# A nanobody against an ABC transporter-related protein

The starting design is a nanobody (VHH) of 117 residues that rests all three CDR loops and part of its framework against an ABC transporter-related protein from Halanaerobiales.

Starting nanobody: QVQLQESGGGLVQAGGSLRLSCKASGIFLSFYDVTWYRQAPGKERELVALIKFFGGTATVDSVKGRFTISRDNVQNTVYLEMNNLKPEDTAVYYCNAMSSVFGSEYWGQGTQVTVSS

Target, possibly one domain of the full protein: MANIIEIKNLKKIINNKLILKGVSLNIPQGSIFGLIGPNGAGKTTLIRHLLGLYKPTEGQILIMSNSERHIKNKIGFMLHATGLYPVLTCYQNLDLYATIYNLNNSEKKINNILKTVGLLNRKNDRVAELSKGMKQKLVLARALLHEPEILILDEPTVGLEIEMKVWFRNFIKTFVDDKLRTVIISSHELSELEKICTHVAIIRDGMIVKQYRKNELPTDVSLEDLYLKSGGEMS

The two are predicted to dock like this:
Amino acid sequence: MANIIEIKNLKKIINNKLILKGVSLNIPQGSIFGLIGPNGAGKTTLIRHLLGLYKPTEGQILIMSNSERHIKNKIGFMLHATGLYPVLTCYQNLDLYATIYNLNNSEKKINNILKTVGLLNRKNDRVAELSKGMKQKLVLARALLHEPEILILDEPTVGLEIEMKVWFRNFIKTFVDDKLRTVIISSHELSELEKICTHVAIIRDGMIVKQYRKNELPTDVSLEDLYLKSGGEMS
Amino acid sequence: QVQLQESGGGLVQAGGSLRLSCKASGIFLSFYDVTWYRQAPGKERELVALIKFFGGTATVDSVKGRFTISRDNVQNTVYLEMNNLKPEDTAVYYCNAMSSVFGSEYWGQGTQVTVSS
Repeated sequence: MANIIEIKNLKKIINNKLILKGVSLNIPQGSIFGLIGPNGAGKTTLIRHLLGLYKPTEGQILIMSNSERHIKNKIGFMLHATGLYPVLTCYQNLDLYATIYNLNNSEKKINNILKTVGLLNRKNDRVAELSKGMKQKLVLARALLHEPEILILDEPTVGLEIEMKVWFRNFIKTFVDDKLRTVIISSHELSELEKICTHVAIIRDGMIVKQYRKNELPTDVSLEDLYLKSGGEMS
Repeated sequence: QVQLQESGGGLVQAGGSLRLSCKASGIFLSFYDVTWYRQAPGKERELVALIKFFGGTATVDSVKGRFTISRDNVQNTVYLEMNNLKPEDTAVYYCNAMSSVFGSEYWGQGTQVTVSS
């Protein structure tokens, strides 16, 4: 099984605190990879390294054979803050990204992705007028506009209604159906990840404490059970 | 203390060029999406150009091909190169830095650009 991301002994010091304490992790191509852990465990810090926002203090990260020049074209992302421009329309927000990614036939691609996320009838609405759920749909559309091979989602459904969470899970399953595209999802909502993840890593206090393939677990063992048990396995 | 300081504005004749600078202190602009906005008298503030934290750039259609945004991480400065200026480009230009990572947002005080015919 080929790994699309390899992380080797990643350490990170921020403000004189060791936030990542030697993280090693492999993410298989075609997986829905769940990164679970409590708030402050290092999930977001790890994701920021995958996006090139942080440089490792020690260790290394290999993404698709270490081609940093190609990373922005291969990765779509949703982060803590939306990064949307409230004074611009839905269409205009996506058009800025079409320019950034140098996309051909951008008008057609923008209309298609807006239709896919259910915002086509709002394409000329300013983002300032959108609900929180609609903003999240627009961020997802933006993340997908350039047809990435890797989708990185940092707590993508926190604070959203159940119908939006269901919609999001179904979309993610469809996105990886070809087994060529890969999704990485950070969350502390274990029940949501359990419904879609193929692989899971548990992070606590800046360390990967356990990794599992979902299909290798007994059917009567939940991610919640594994998460709670992992807190005791270090003792 | 975080500060964004714009400079390089002034009076220029139509067809001329200016280079605006946005220099930061208290933050590293390489971690931020930096956006130039402008506001003409009696009009709403409008987005002009942006550079994302990962290096991607974009400009709005009204200035496409005339304005170029760039970043110098050593100088901790973002530039807006404005060529073939038109009277309708007359405005106060503002630098904005926003982080998807930190959730923070900062504004400069603005610099006046006046394009005479």

All structures and changes in binding described here are computational predictions, not observations. Residues are numbered sequentially along each chain, without an antibody numbering scheme.

In CDR3, Val101 lies against target Arg48 and Leu53, and Ser100 makes a backbone hydrogen bond with target Ala81. In CDR2, Phe53 and Phe54 share target Phe77, while Lys52 hydrogen-bonds to target Tyr85 and Tyr97. The binder's Thr35, Leu47 and Leu50 gather around that same Tyr85, and framework Glu44 forms a salt bridge with target Arg126. Each variant is made from, and compared with, the best design so far, called the working design.

## The CDR3 tip and the surface around target Tyr85

The first variant changes binder phenylalanine 54 to histidine and phenylalanine 102 to tryptophan, and the result is a large predicted loss. Phe54 lies against target Phe77 and Ile100, whereas Phe102 only grazes target Tyr54. Histidine may be too polar for the first site, or tryptophan too bulky for the second, but the variant cannot be placed reliably and neither mutation can be singled out.

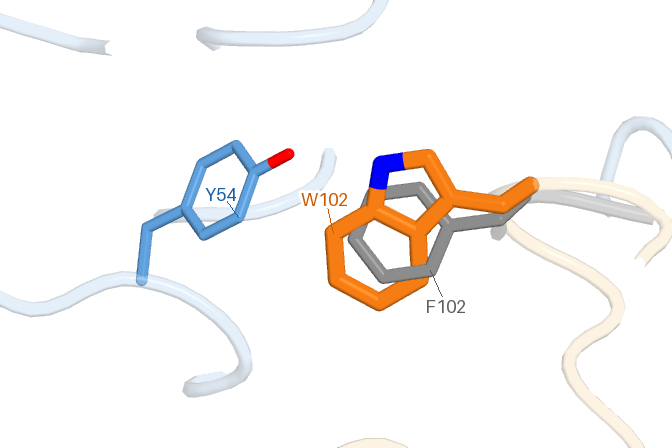
Phenylalanine 102 to tryptophan near target Tyr54, overlaid on the earlier pose, with the old side chain gray, the new one orange and target residues blue. Each close-up shows one of several predicted models, with close polar atoms joined by dashes; some don't hold up in repeat predictions, and the text doesn't count them.

Threonine 35 to lysine, together with valine 101 to isoleucine, scores far below the working design. Thr35 touches target Tyr85, and Val101 adds a backbone hydrogen bond to its packing against target Arg48. A long, charged lysine might fit badly in a small threonine's place, though there is no dependable model of the new contacts to confirm this.

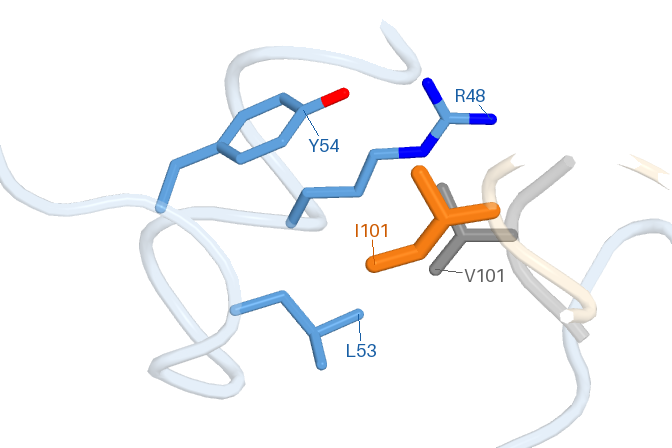
Valine 101 to isoleucine, overlaid on the earlier pose, with target Arg48, Leu53 and Tyr54.

Changing valine 101 to leucine and phenylalanine 102 to valine gives a much poorer predicted binder. Both positions stay hydrophobic, which suggests that greasiness alone is not enough beside target Arg48, Leu53 and Tyr54. How this variant would sit is uncertain, so contacts cannot explain the loss.

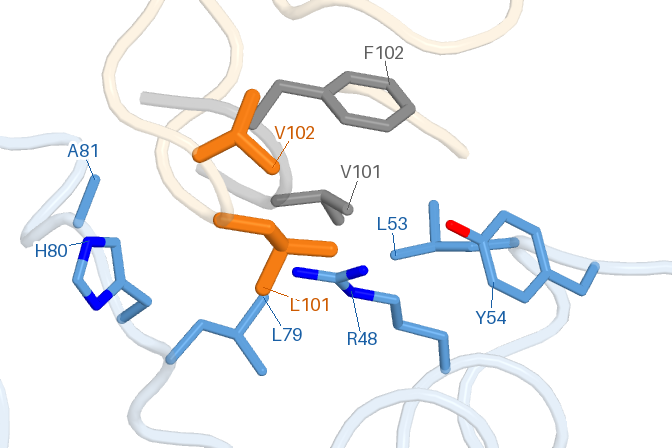
Valine 101 to leucine and phenylalanine 102 to valine, overlaid on the earlier pose, near target Arg48, Leu53, Tyr54 and Leu79.

Lysine 52 to leucine is predicted to be tolerated, with no clear change. Leucine cannot make the lysine's hydrogen bonds to target Tyr85 and Tyr97, but it keeps the packing against Tyr97 and Ile100. Elsewhere, binder Ala58, Met98 and Val101 gain contact with target Ile100, Tyr85 and Leu79, respectively. The hydrogen bonds seem replaceable, but without a gain the lysine stays.

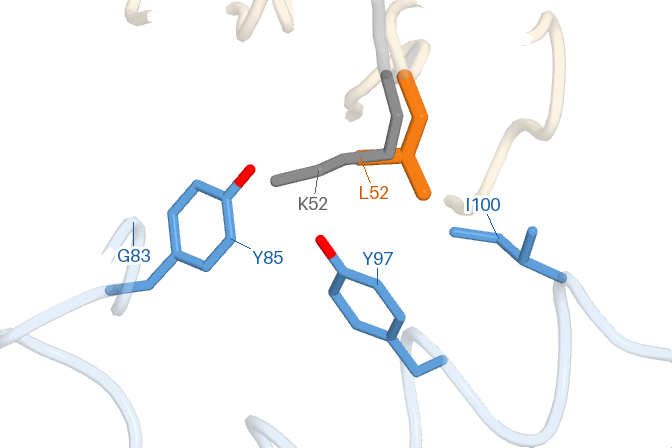
Lysine 52 to leucine among target Gly83, Tyr85, Tyr97 and Ile100.

Leucine 50 to tyrosine is predicted to be severely damaging. Leu50 is tucked against target Tyr85 and Leu96, and with tyrosine the nanobody finds no convincing placement. Since this is a single mutation, the loss belongs to it; the likely reason is that a longer, rigid ring does not fit. The starting sequence remains the working design.

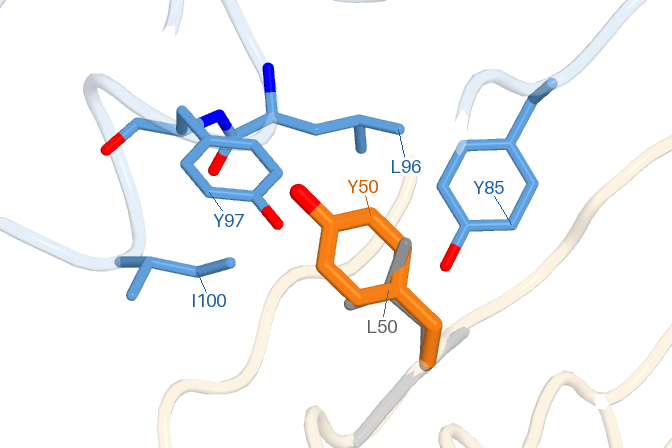
Leucine 50 to tyrosine, overlaid on the earlier pose, with target Tyr85, Leu96, Tyr97 and Ile100.

## The patch around target Arg48 and Leu53

Valine 101 to phenylalanine, with phenylalanine 102 to tyrosine, brings a large predicted gain. Phe101 lacks the valine's backbone hydrogen bond to target Arg48, but still lies against Arg48 and Leu53 and now reaches Leu51 and Leu79. Tyr102 settles against Arg48 as well. Binder Thr35 gains a hydrogen bond to target Tyr85, and binder Phe53 meets target Leu51.

A broad aromatic ring plausibly fills this leucine-lined patch better than a branched aliphatic side chain, although the gain belongs to the pair. Both mutations enter the working design.

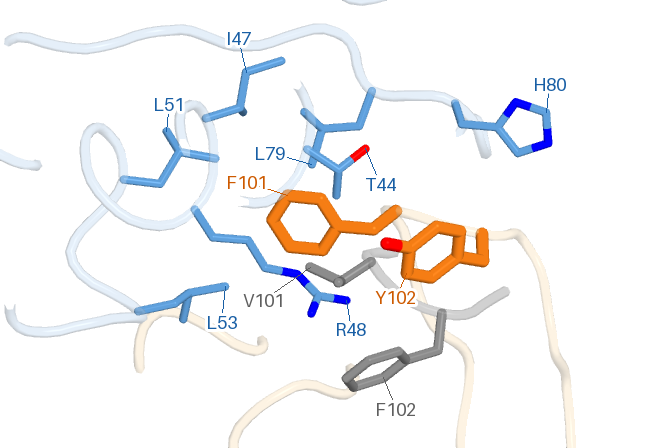
Valine 101 to phenylalanine and phenylalanine 102 to tyrosine, with target Arg48, Leu51, Leu53 and Leu79.

In CDR1, phenylalanine 31 to tyrosine makes a better predicted binder. Either ring rests on target Leu53 and Tyr54, and the hydrogen bond to target Tyr85 passes from binder Thr35 to Lys52. These contacts do not readily explain the gain, though the added hydroxyl may suit a partly exposed site. Tyr31 is carried forward.

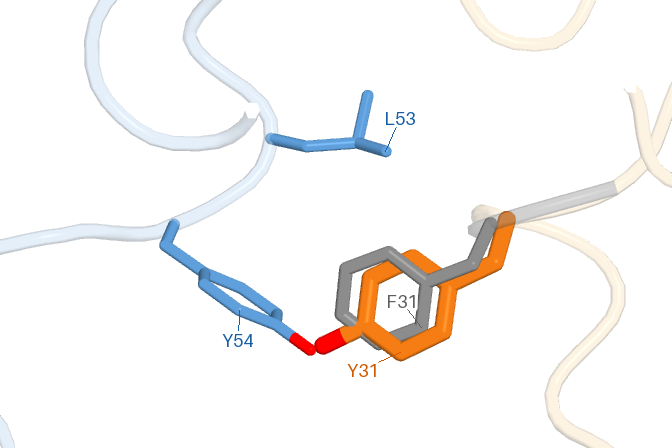
Phenylalanine 31 to tyrosine beside target Leu53 and Tyr54.

## Along CDR1 and CDR2

Threonine 57 to isoleucine scores about level with the working design. Both side chains only brush target Thr99 and Ile100, so the more hydrophobic one probably has little surface to bury. Thr57 is retained.

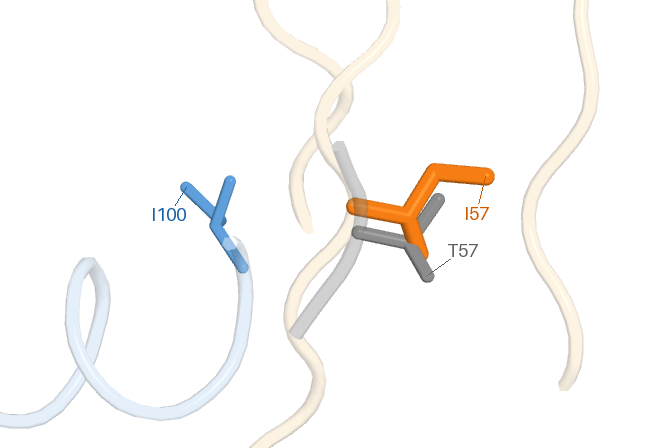
Threonine 57 to isoleucine near target Ile100.

Tyrosine 31 to asparagine leaves predicted binding essentially unchanged. The ring's contacts with target Leu53 and Tyr54 disappear, and asparagine makes only glancing contact with target Arg48. Tyrosine scores above phenylalanine here and asparagine matches tyrosine, so a polar group may matter more than ring packing. The working design keeps Tyr31.

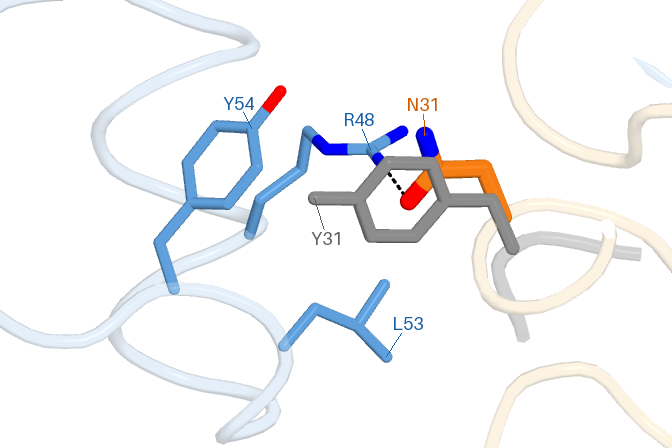
Tyrosine 31 to asparagine with target Arg48, Leu53 and Tyr54.

Combining lysine 52 to leucine with phenylalanine 53 to tryptophan is predicted to be advantageous. Leu52 stays against target Tyr97 and Ile100, giving up the lysine's hydrogen bonds but also removing a positive charge close to target Arg142. Trp53 keeps the contacts with target Leu53 and Phe77 and exchanges Leu79 for Leu51. Binder Thr35 regains its hydrogen bond to target Tyr85, which Met98 now touches too, and the hydrogen bond to target Arg48 shifts from Tyr102 to the Phe101 backbone.

Leu52 alone is neutral in the starting design, which hints at a role for the larger ring. The background has since changed, however, and Trp53 is not tested alone. Both mutations are adopted.

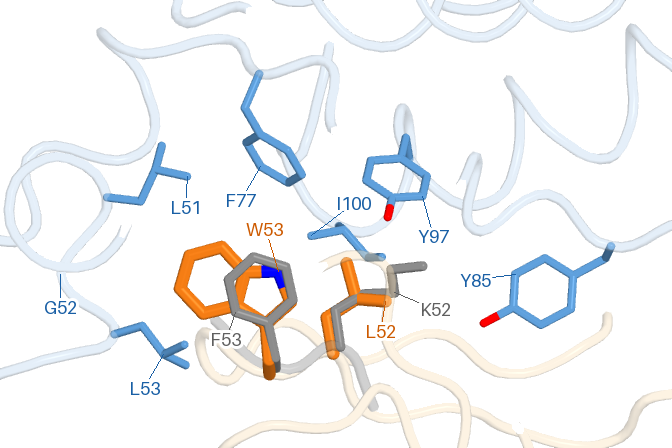
Lysine 52 to leucine and phenylalanine 53 to tryptophan, with target Leu51, Leu53, Phe77, Tyr85, Tyr97 and Ile100.

## Beside target Ala81 and Ile100

Glycine 103 to phenylalanine produces a predicted loss. The glycine hardly reaches target Ala81, whereas the ring lies against both His80 and Ala81, and binder Ser100 also gains packing with Ala81. Meanwhile, binder Thr35 loses its hydrogen bond and packing with target Tyr85. The new bulk may shift the nanobody, or the loop may need glycine's flexibility. Gly103 stays.

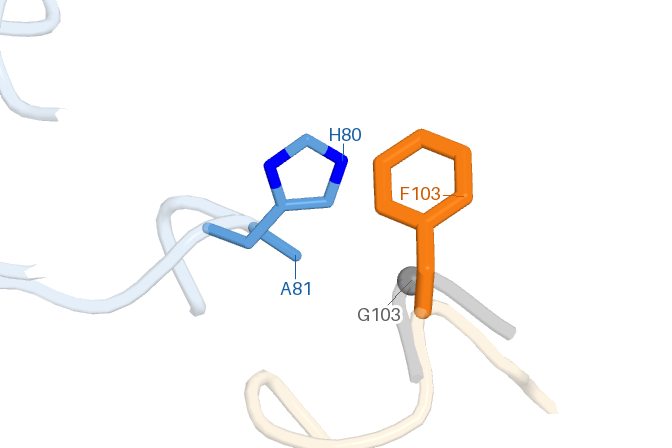
Glycine 103 to phenylalanine beside target His80 and Ala81.

With glycine 56 to tyrosine, the variant scores far below the working design. Where glycine only skims target Ile100, tyrosine contacts Ile100 and Tyr101, and binder Leu47 and Trp53 pick up target Leu96 and Lys72, respectively. But binder Phe54 loses Ile100, and the Thr35 hydrogen bond to target Tyr85 breaks. The ring may displace its neighbor or strain the CDR2 turn, a reminder that added contacts need not improve an interface. The glycine is kept.

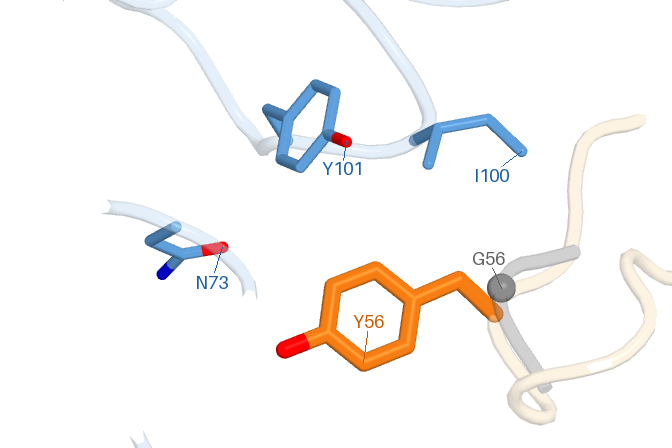
Glycine 56 to tyrosine with target Asn73, Ile100 and Tyr101.

Threonine 57 to isoleucine, now in the design carrying Leu52 and Trp53, is again predicted to be neutral. Either residue remains at the fringe of target Thr99 and Ile100. A backbone hydrogen bond appears between binder Ser100 and target His80 without evident benefit, and the mutation is set aside.

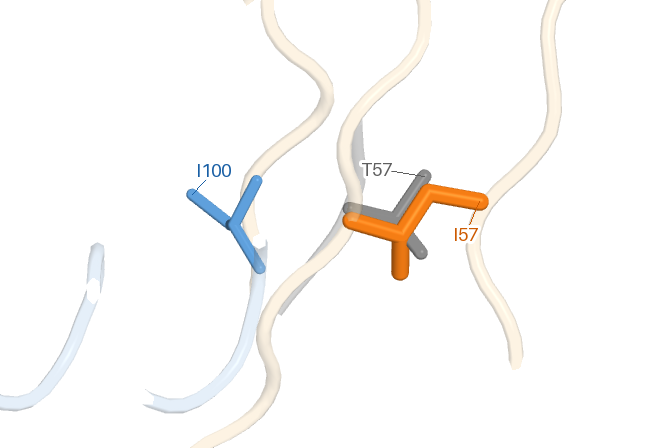
Threonine 57 to isoleucine alongside target Ile100.

Leucine 52 to alanine, paired with serine 100 to threonine, yields a poorer predicted binder. Alanine loses target Tyr97 and scarcely reaches Ile100. Thr100 keeps the contact with target Leu79, adds packing against Ala81, and hydrogen-bonds to it backbone to backbone. Binder Asp33 gains a hydrogen bond to target Tyr97, and Leu47 and Leu50 reach target Leu96 and Ile100, but Thr35 loses its bond to Tyr85. A gap at position 52 is a reasonable explanation, although the threonine may contribute. Neither mutation is kept.

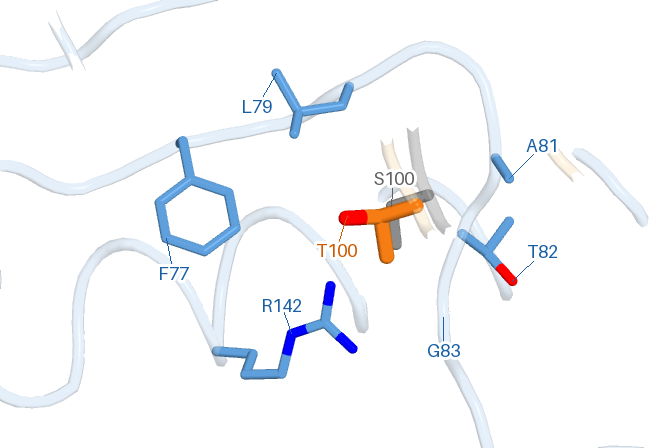
Serine 100 to threonine with target Phe77, Leu79, Ala81 and their neighbors.

## CDR3 against target Arg48

Tyrosine 102 to arginine is predicted to be tolerated, scoring about the same as the working design. The ring's packing against target Arg48 gives way to two positive charges in proximity. Such an exchange would usually be unfavorable, so position 102 probably contributes little here, perhaps because a flexible arginine can turn toward solvent. Tyr102 remains.

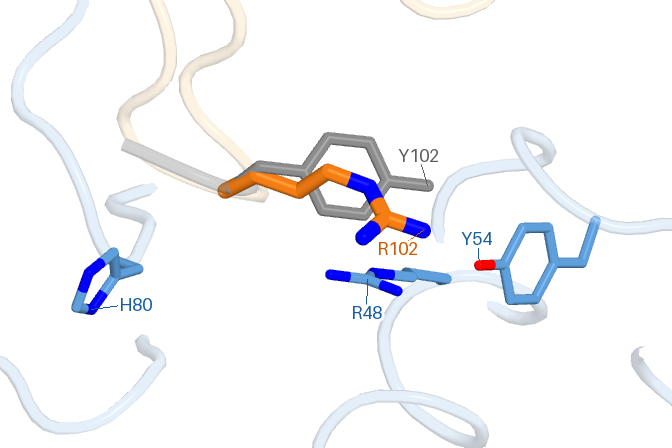
Tyrosine 102 to arginine with target Arg48, Tyr54 and His80.

Phenylalanine 101 to isoleucine, along with tyrosine 102 to asparagine, is predicted to be damaging. Ile101 still touches target Arg48 and Leu53, but loses Leu51, Leu79 and the backbone hydrogen bond to Arg48. Asn102 leaves Arg48 and only grazes target His80 and Ala81. Given that position 102 accepts arginine, losing the ring at 101 is the likelier cause, though this is an inference. The working design is unchanged.

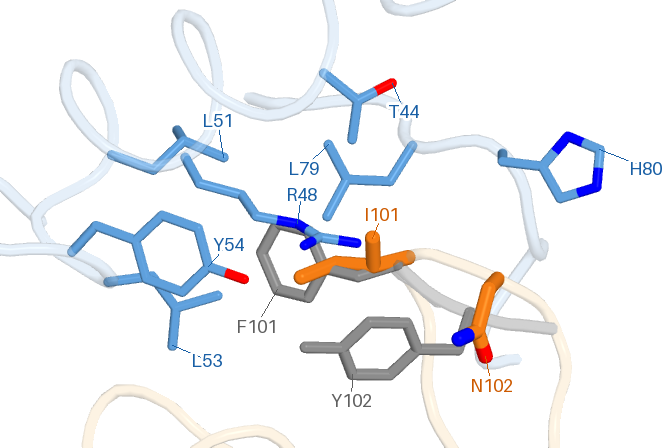
Phenylalanine 101 to isoleucine and tyrosine 102 to asparagine, with target Arg48, Leu51, Leu53, Leu79 and His80.

## The interface as a whole

The best design carries Tyr31, Leu52, Trp53, Phe101 and Tyr102. It is a far better predicted binder than the starting nanobody, and its interface is modelled with confidence.

Final sequence: QVQLQESGGGLVQAGGSLRLSCKASGIFLSYYDVTWYRQAPGKERELVALILWFGGTATVDSVKGRFTISRDNVQNTVYLEMNNLKPEDTAVYYCNAMSSFYGSEYWGQGTQVTVSS

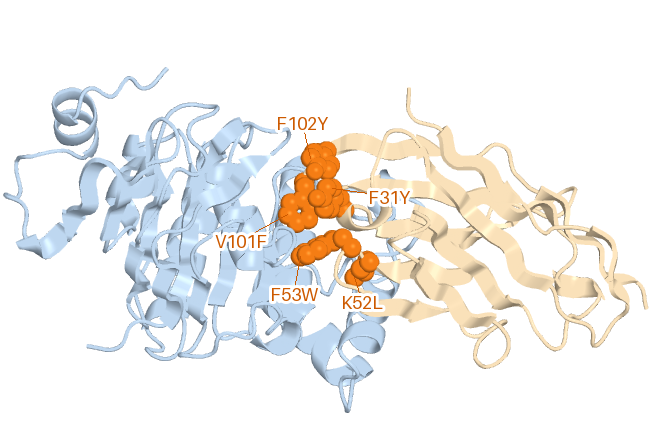
The final complex, with the target pale blue, the binder pale orange and the side chains that differ from the start as orange spheres.

The predictions favor large aromatic side chains at binder positions 53 and 101, covering the hydrophobic surface of target Leu51, Leu53, Phe77 and Leu79, although each arrives with a partner mutation. Leucine suits position 50 against target Tyr85 and Leu96, and position 52 appears to need enough length to reach target Tyr97 and Ile100, but no charge. Around these, the favored design preserves Phe54 against target Phe77 and Ile100, with polar links from Thr35 to target Tyr85, Ser100 to target Ala81 and Glu44 to target Arg126.

There is more freedom at binder position 31, where tyrosine and asparagine fare alike, and at 57 and 102. The predictions argue against tyrosine at 50 and against aromatic rings in place of Gly56 or Gly103, even where these add contacts. Less firmly, because the evidence comes from paired mutations, they also disfavor lysine at 35, alanine at 52, histidine at 54, and isoleucine or leucine at 101.